Designing a nanobody against phage T7 gp13

Target, the probable scaffold protein gp13 of Escherichia phage T7: MMTIRPTKSTDFEVFTPAHHDILEAKAAGIEPSFPDASECVTLSLYGFPLAIGGNCGDQCWFVTSDQVWRLSGKAKRKFRKLIMEYRDKMLEKYDTLWNYVWVGNTSHIRFLKTIGAVFHEEYTRDGQFQLFTITKGG

Starting nanobody (VHH): EVQLVESGGGLVQPGGSLTLSCAASGFDLSDYTMAWYRQAPGKKRELVAYINIFGSTNYMKSVKGRFTISRDNAKNSVYLQMNSLRAEDTAVYYCAAWFGSPFGKYWGQGTLVTVSS

A model of the two together, with the target as the first chain:
């Protein structure tokens, strides 16, 4: 059973980020940390966290588990569908969702494009992070 | 060293005003979403207002129209103008800066605002 649920603090204890998400934190020069569990949602498979995400206002984020590559093609499609449903829920509250993404996180960038992200020629951190937006009808 | 230092808290009567300031050092806040949170005794910390990198703002319903968040990137600072204060606004107010998870959120130490007769 793959679902999105409120994050439990125990999710942080068992969650190992994908390698590119770790490299992204290093590229930002910031020690990775999660917000309080009450500010996050978890995409789980049989209770195990596959992704943790959330927002600070219209700035949205998620990180994936190092186990996501093991998902079958069918499971990967369900994963994306759940993320798109969550995206649509956020777009009910905010006209534009946005974040920066490390330019080296190529798999994450490809995924973001499949869920409607538009990438802009606007960079920060010495060109290492690129702005994307997601809008209704986008 | 990365720091956020709040100032401007204090005791104020209902209907009064305060301006909170938050000065960042050790990093440039211009590519961070900046926010004010508050925590009253025995309650969960709650988001009061944020201002994103584009200058767009948002407020919790109970403070909208009374509080104004602003940023001055040249001074590496963010502000919360609090007007028409009520007893329910009594809390420790925290400044936060967030580039985005998995990139940590920086927190200030908090400044106490007490609204009492």
């Amino acid at each position: 059973m793959m679902t999105i649920r409120p994050t439990k603090s125990t999710d942080f204890e068992v969650f190992t980020p994908a390698h590119h998400d770790i490299l992204e934190a290093k590229a930002a020069g910031i020690e990775p940390s999660f917000p309080d569990a009450s500010e996050c949602v978890t995409l789980s498979l049989y209770g195990f966290p596959l992704a943790i995400g959330g927002n600070c206002g219209d700035q949205c984020w998620f990180v994936t588990s190092d186990q996501v590559w093991r998902l079958s093609g069918k499971a990967k499609r369900k994963f994306r569908k759940l993320i798109m449903e969550y995206r649509d829920k956020m777009l009910e509250k905010y006209d534009t969702l946005w974040n920066y993404v490390w330019v080296g996180n190529t798999s994450h960038i490809r995924f973001l494009k499949t869920i409607g992200a538009v990438f802009h020629e606007e960079y920060t951190r010495d060109g290492q992070f690129q702005l994307f937006t997601i809008t209704k009808g986008g | 060293e990365v720091q956020l230092v709040e100032s401007g808290g204090g005791l104020v009567q209902p209907g009064g005003s305060l301006t909170l300031s938050c000065a960042a050092s050790g990093f440039d806040l211009s590519d961070y979403t900046m926010a004010w949170y508050r925590q009253a005794p025995g309650k969960k910390r709650e988001l009061v207002a944020y201002i994103n990198i584009f200058g767009s703002t948002n407020y919790m319903k109970s403070v909208k129209g009374r509080f104004t968040i602003s940023r001055d990137n040249a001074k590496n600072s963010v502000y919360l103008q609090m007007n028409s204060l009520r007893a329910e606004d009594t809390a420790v107010y925290y400044c936060a800066a967030w580039f985005g998870s998995p990139f940590g959120k920086y927190w200030g130490q908090g400044t106490l605002v007490t609204v009492s007769s």

The site on gp13 combines a helix and loop running from Glu24 to Pro35, strand residues including Cys56, Gln59, Trp61, Trp98, Tyr100 and Phe129, and a loop bearing Thr124 and Arg125. At the start, the binder's CDR1 meets that last loop, CDR2 lies against target Trp98, and CDR3 spreads across the helix and strands.

Numbering is sequential along each chain rather than by an antibody scheme, and swaps always refer to the binder. All structures and effects on binding are computed predictions, not measurements. Each mutant is built on, and compared with, the best design so far, called the baseline.

1. In D31W/Y32Q/F99M, binder Asp31 and Tyr32 originally bond to target Arg125, and binder Phe99 nestles among target Ile30, Tyr100 and Phe129. The predicted effect is neutral, and the baseline stays. The pose shifts: Met99 has no steady contact, while the new Trp31 lies against target Tyr100 and Tyr123 through Arg125. Gains may offset losses.

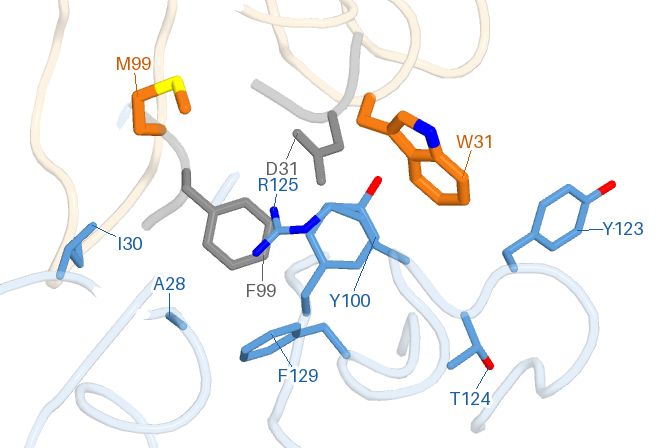
D31W/F99M near target Tyr100, Arg125 and Phe129, with old side chains gray, new ones orange and target residues blue. These views use one predicted model apiece and draw its polar contacts as dashes; the discussion ignores those that don't recur across predictions.

2. T33S/W98I/G104A alters a threonine bonded to target Gln59, a tryptophan against target Cys56, Gln59 and Trp61, and a glycine grazing target Ile30. Predicted binding is about the same, so nothing is kept. In a shifted pose, the serine retains the bond, the isoleucine touches only Cys56 and the alanine meets Ile30. The large ring at binder position 98 seems dispensable.

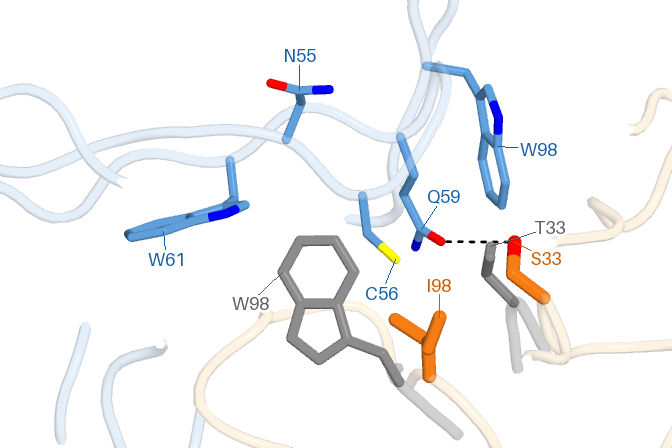
W98I/T33S with target Cys56, Gln59 and Trp61.

3. Before I53Y/S101D, binder Ile53 rests on target Trp98 and Tyr100, and binder Ser101 on target Trp61. This mutant is a poorer predicted binder and is dropped. The tyrosine keeps only the Tyr100 contact, and the aspartate sits near target Glu24, where like charges probably repel.

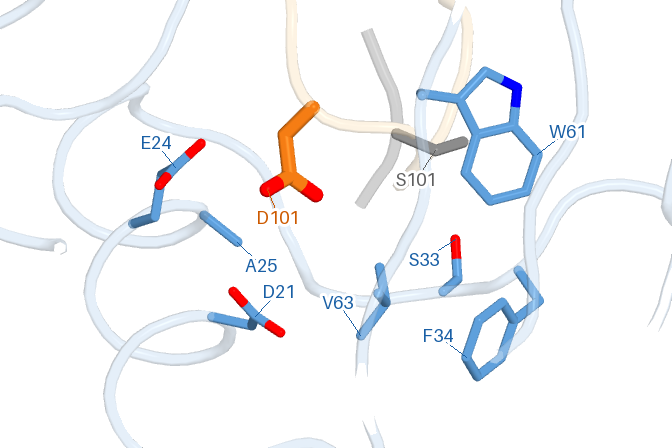
S101D with target Asp21, Glu24 and Trp61.

4. G100L/S101G/G104F replaces that same serine and two CDR3 glycines that hardly reach the target. The predicted effect is positive, making this the baseline. Binder Leu100 fits against target Glu24, Tyr100 and Phe129, with its backbone bonded to target Asn99, while binder Phe104 covers target Ala25 and Ile30. The added nonpolar packing probably outweighs the fading contact at position 101.

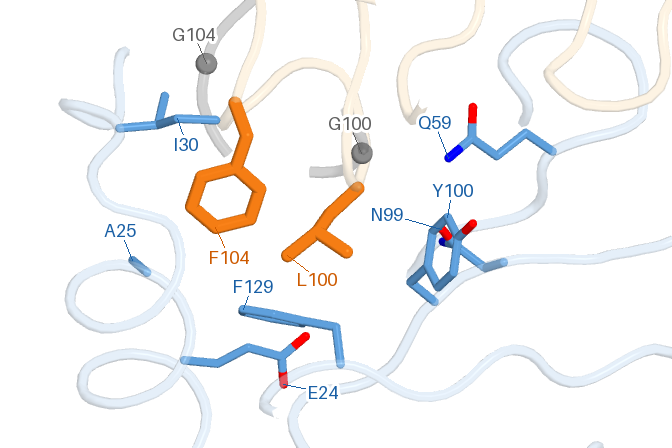
G100L/G104F among target Glu24, Ile30, Tyr100 and Phe129.

5. Y32L/F99E/F103Y changes three binder rings: Tyr32 on target Arg125, Phe99 by target Tyr100 and Phe129, and Phe103 on target Trp61 and Val63. The predicted effect is negative, and the baseline stands. The glutamate forms a salt bridge with Arg125 but gives up most of the ring's packing, plausibly a poor trade. The leucine only brushes Arg125, and the tyrosine turns toward target Asp21.

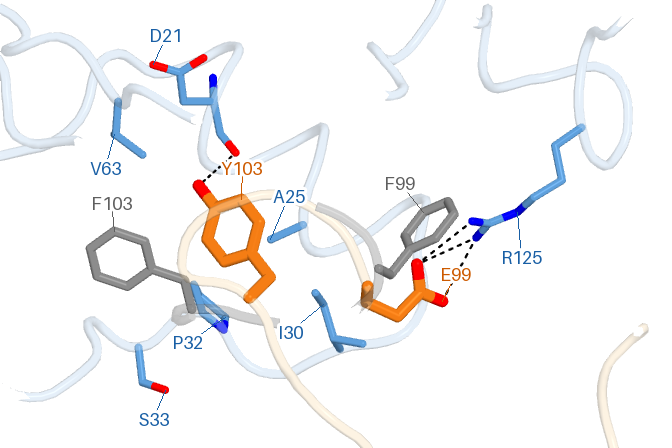
F103Y/F99E with target Asp21, Ile30 and Arg125.

6. F54L/F103H/F104M removes phenylalanines that contact, in order, target Trp98 and Leu131, target Trp61 and its surroundings, and target Ala25 and Ile30. The result is a poorer predicted binder, which is set aside. Histidine and methionine preserve much of the packing, but the leucine loses both partners, making the CDR2 swap the likeliest cause.

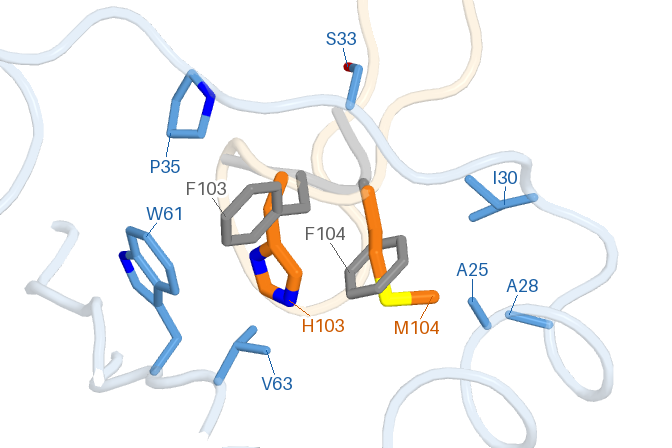
F103H/F104M beside target Ala25, Ile30, Ser33 and Trp61.

7. D31Q/P102Q/F104Y acts on the aspartate paired with target Arg125, a proline on target Pro35 and Trp61, and the ring over target Ala25 and Ile30. The predicted effect is negative, so the swaps are discarded. Binder Gln102 bonds to target Glu39 but leaves Trp61, and binder Gln31 cannot form the salt bridge. These losses may outweigh the tyrosine's broader packing.

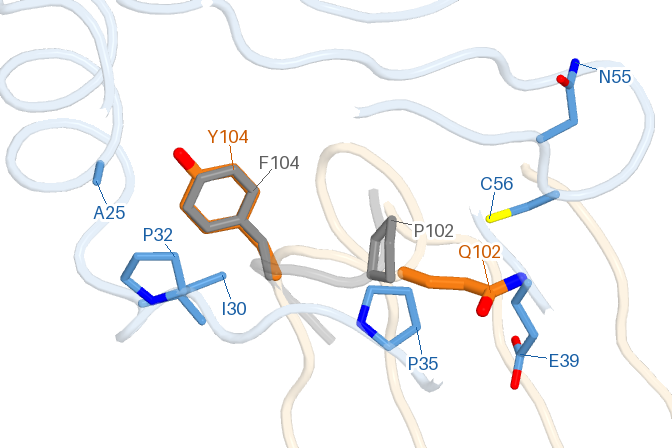
P102Q/F104Y with target Ile30, Pro35, Glu39 and Cys56.

8. Going into W98L/F103R, binder Trp98 touches only target Cys56, while binder Phe103 contacts target Pro32, Ser33, Trp61 and Val63. This is a better predicted binder and becomes the baseline. The leucine reaches target Gln59 as well as Cys56, and the arginine hydrogen-bonds to Ser33 and lies along target Phe34. CDR3 may now sit more snugly against this loop, though neither swap is tested alone.

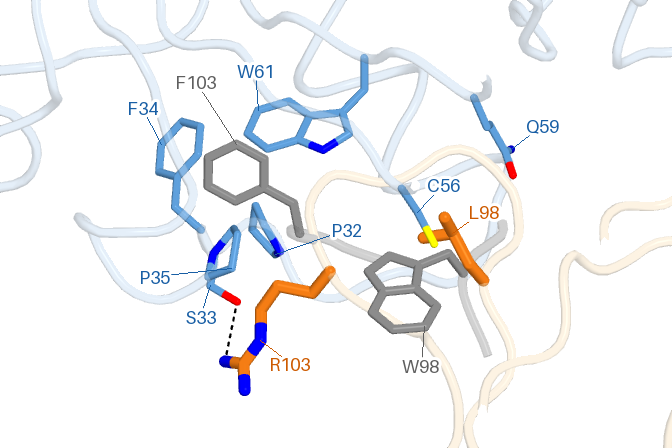
F103R/W98L near target Ser33, Phe34, Cys56 and Gln59.

9. L29F/R103H/K105A exchanges a leucine with no steady contact, the arginine on target Ser33, and a lysine bonded to the backbone of target Ala28. The prediction hardly moves, and the baseline holds. The phenylalanine stays unengaged and the alanine loses the lysine's bond, but the histidine pairs backbone to backbone with Ser33 and meets target Trp61, perhaps compensating.

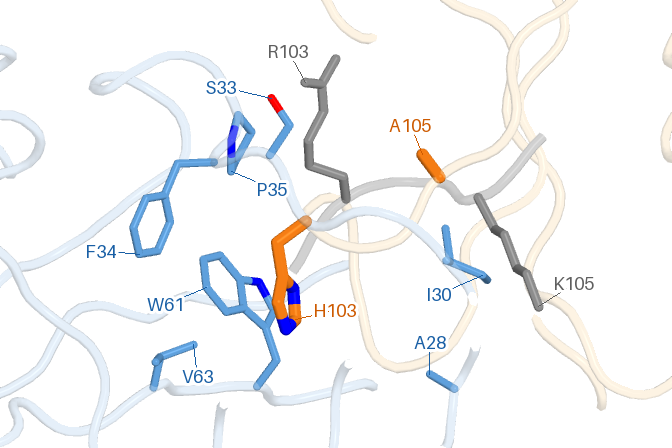
R103H/K105A with target Ala28, Ser33 and Trp61.

10. Y50Q/L100N/P102L replaces binder Tyr50 on target Cys56 and Gly57, binder Leu100 among target Ile30, Tyr100 and Phe129, and binder Pro102 on target Phe34 and Trp61. The predicted effect is strongly negative, and nothing carries forward. The asparagine keeps only the backbone bond to target Asn99, and position 102 loses its backbone bond to Trp61. Lost packing may contribute, together with a broken salt bridge between binder Asp31 and target Arg125.

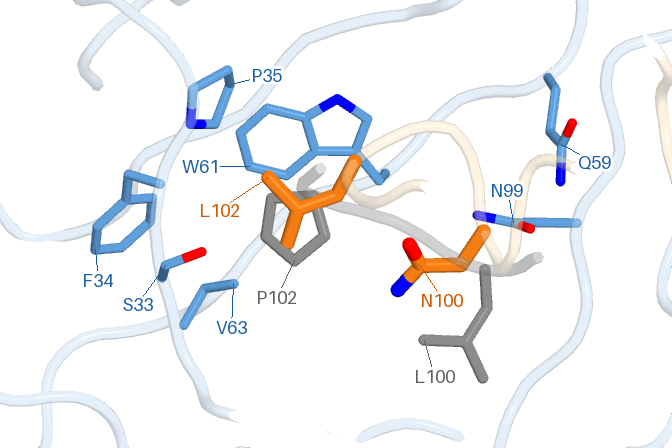
L100N/P102L near target Pro35, Trp61 and Asn99.

11. L98N/L100S/P102M revisits binder Leu100 and Pro102, along with the leucine on target Cys56 and Gln59. Here the predicted effect is neutral, leaving the baseline in place. Both polar replacements shed their packing, while the methionine spans target Phe34, Trp61 and Val63, and binder Gly101 takes over the backbone bond to Trp61. Losing Leu100 is thus tolerable in some settings, possibly when neighbors compensate.

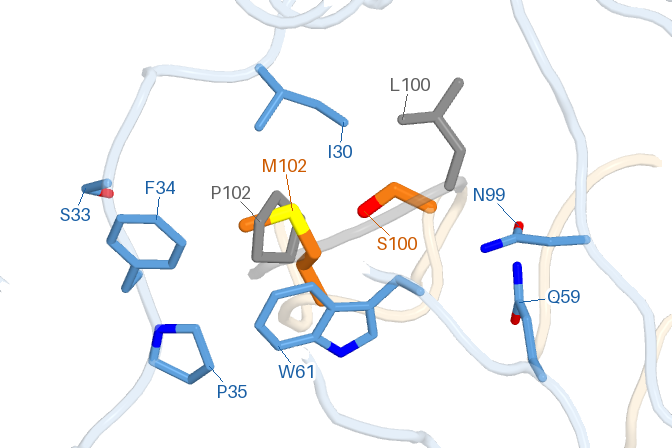
L100S/P102M with target Phe34, Trp61 and Asn99.

12. F54L/L100I/G101V changes the ring on target Trp98 and Leu131, the leucine by target Tyr100 and Phe129, and a glycine skimming target Trp61. The mutant is a far poorer predicted binder and is dropped. It cannot be placed reliably on the target, so contacts offer no explanation. Adjacent beta-branched residues might strain CDR3, compounding the loss of the CDR2 ring.

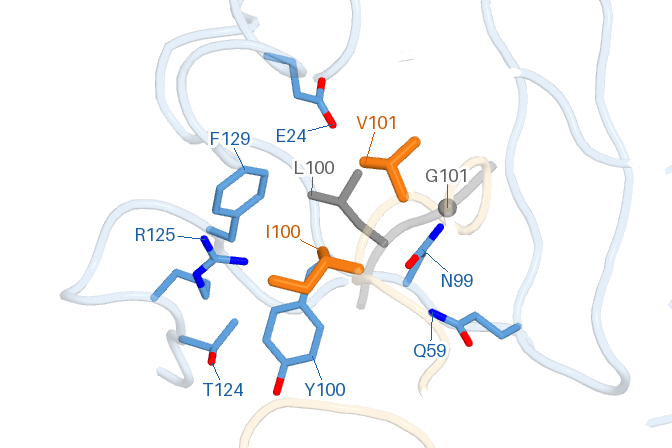
L100I/G101V with target Glu24, Tyr100 and Phe129.

13. D28T/Y32F/N58T involves two CDR1 residues without steady target contacts in this baseline, and a CDR2 asparagine that just reaches target Tyr94. The predicted effect is positive, and all three swaps enter the baseline. The CDR1 pair remains unengaged and binder Thr58 merely grazes target Gly57, so the contacts do not explain the gain.

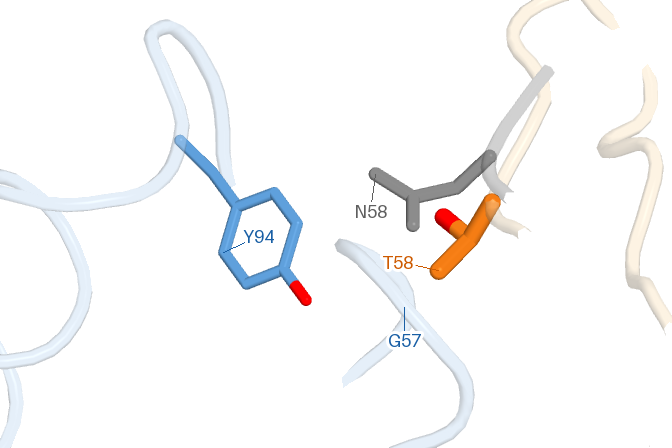
N58T beside target Gly57 and Tyr94.

14. In T33Q/L98V/P102F, the outgoing threonine bonds to target Gln59, the leucine touches target Cys56 and Gln59, and the proline sits on target Phe34, Trp61 and Val63. Predicted binding is essentially unchanged, as is the baseline. The glutamine adds a bond to the Cys56 backbone and the phenylalanine holds Trp61, but the shorter valine nearly loses contact, perhaps cancelling any gain.

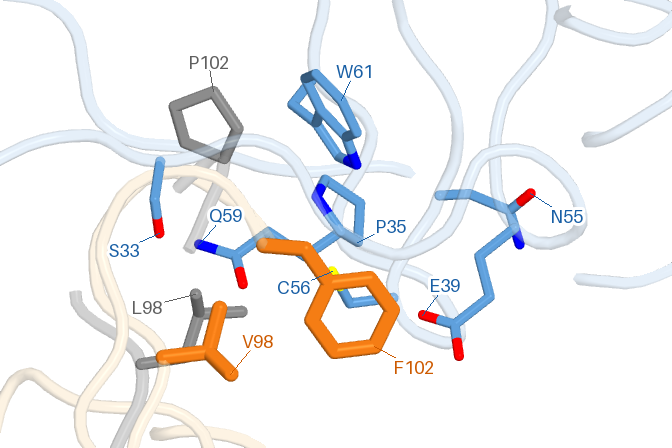
P102F/L98V near target Pro35, Cys56 and Trp61.

15. T33S/R103Y/F104G alters the same threonine, the arginine along target Ser33 and Phe34, and a phenylalanine that in this baseline only brushes target Cys56. With a neutral predicted effect, the mutant is not adopted. The serine still bonds to target Gln59, the tyrosine extends to target Trp61 and Val63, and the glycine pairs with the backbone of target Ser33. Removing a mostly idle ring probably costs little.

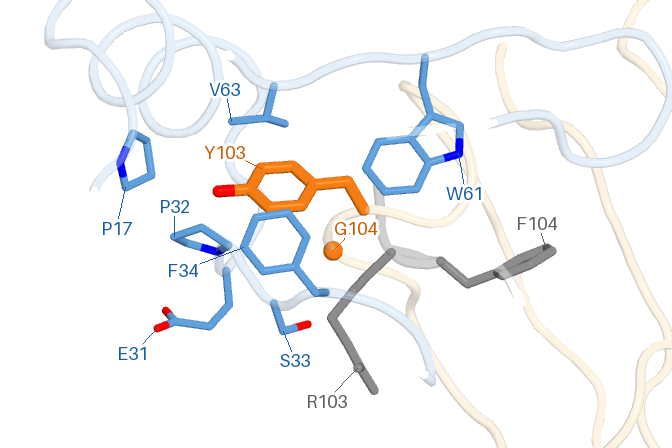
R103Y/F104G with target Ser33, Phe34 and Trp61.

16. F99T/P102W/R103Y replaces the ring amid target Ala28, Tyr100, Arg125 and Phe129, plus the proline and arginine that share target Phe34. A far poorer predicted binder results, and the baseline stays. The new aromatics make extensive contacts around target Ser33, and the threonine bonds to Arg125. However, binder positions 99 and 100 both lose target Tyr100, suggesting that extra hydrogen bonds do not replace this packing.

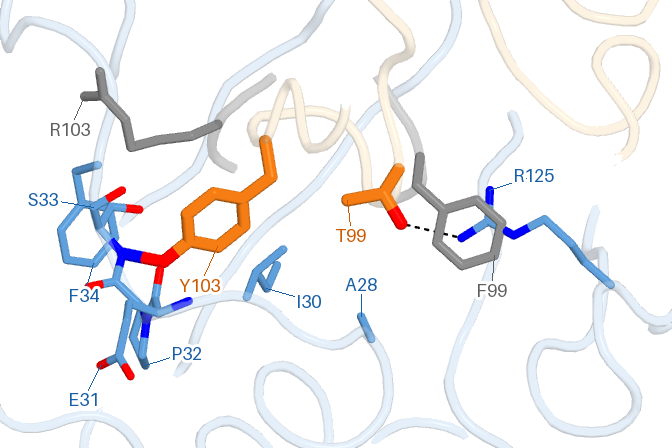
R103Y/F99T near target Ile30, Ser33 and Arg125.

17. T33S/R103P/K105A changes residues bonded, respectively, to target Gln59 and the backbones of target Phe34 and Ala28. The predicted effect is positive, giving a new baseline. The serine keeps its bond, the alanine makes little contact, and the proline settles on target Pro35 and Trp61 while pairing backbone to backbone with target Ser33. Proline may steady CDR3 in a suitable shape, although its contribution is not isolated.

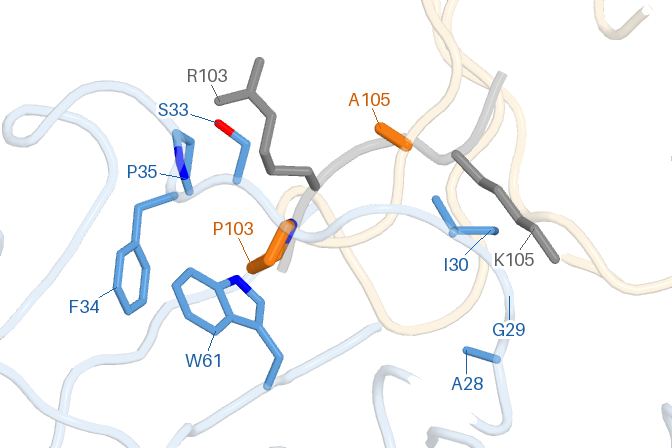
R103P/K105A with target Ala28, Ser33, Pro35 and Trp61.

18. F32Y/P103Y/F104A swaps out that proline and two binder rings: Phe32, now on target Ile30 and Arg125, and Phe104, now across target Ala25, Ala28, Ile30 and Pro32. This poorer predicted binder is not kept. Both tyrosines remain engaged, but the alanine reaches only Ile30. Lost nonpolar cover, lost loop rigidity or both could be responsible.

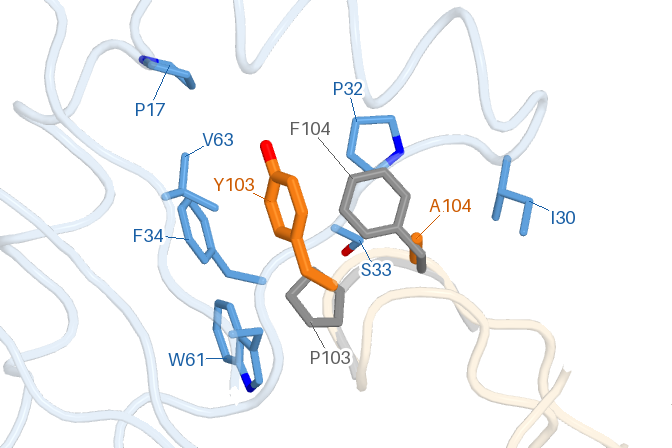
P103Y/F104A beside target Ile30, Pro32 and Trp61.

19. I53D/L100S/P103V changes the isoleucine on target Trp98 and Tyr100, the leucine on target Glu24, Tyr100 and Phe129, and the proline on target Pro35 and Trp61. The predicted effect is strongly negative, so the baseline remains. The valine retains Trp61 and the aspartate pairs with target Arg125, but neither position 53 nor 100 keeps its packing. Uncovering the aromatic patch from two sides is the likely cost.

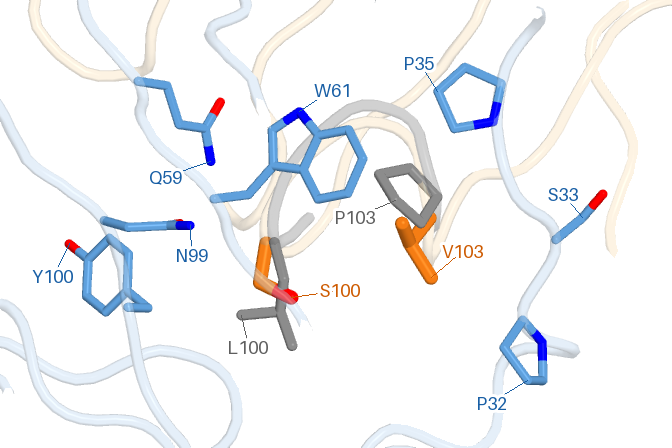
L100S/P103V with target Ser33, Trp61, Asn99 and Tyr100.

The best design is mutant 17, a far better predicted binder than the start. It accumulates the changes from mutants 4, 8, 13 and 17, amounting to D28T/Y32F/T33S/N58T/W98L/G100L/S101G/F103P/G104F/K105A, and its interface is modelled with confidence.

Final sequence: EVQLVESGGGLVQPGGSLTLSCAASGFTLSDFSMAWYRQAPGKKRELVAYINIFGSTTYMKSVKGRFTISRDNAKNSVYLQMNSLRAEDTAVYYCAALFLGPPFAYWGQGTLVTVSS

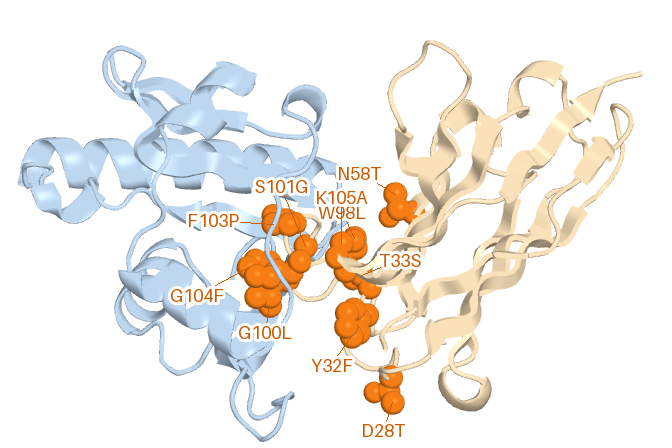
The final complex, with the target pale blue, the binder pale orange and side chains that differ from the start as orange spheres.

The predictions favor nonpolar cover over target Trp98, Tyr100, Phe129 and Leu131, supplied by binder Ile53, Phe54, Phe99 and Leu100. They also favor a ring at binder position 104 that can lie across target Ala25 and Ile30, and prolines at binder positions 102 and 103 against target Pro35 and Trp61. A leucine suffices at binder position 98, and a glycine at 101. Polar contacts complete the interface: binder Asp31 pairs with target Arg125, a small hydroxyl side chain at binder position 33 bonds to target Gln59, and binder Tyr50 and Asn52 bond to target Asp58.

The predictions disfavor mutants with acidic residues at binder positions 53, 99 or 101, or with leucine in place of binder Phe54. Trading packing on the aromatic patch for polar bonds is generally best avoided, although mutants 1 and 11 show that losses at positions 99 and 100 can sometimes be absorbed. Because every mutant combines swaps, these preferences apply most firmly to the combinations tried.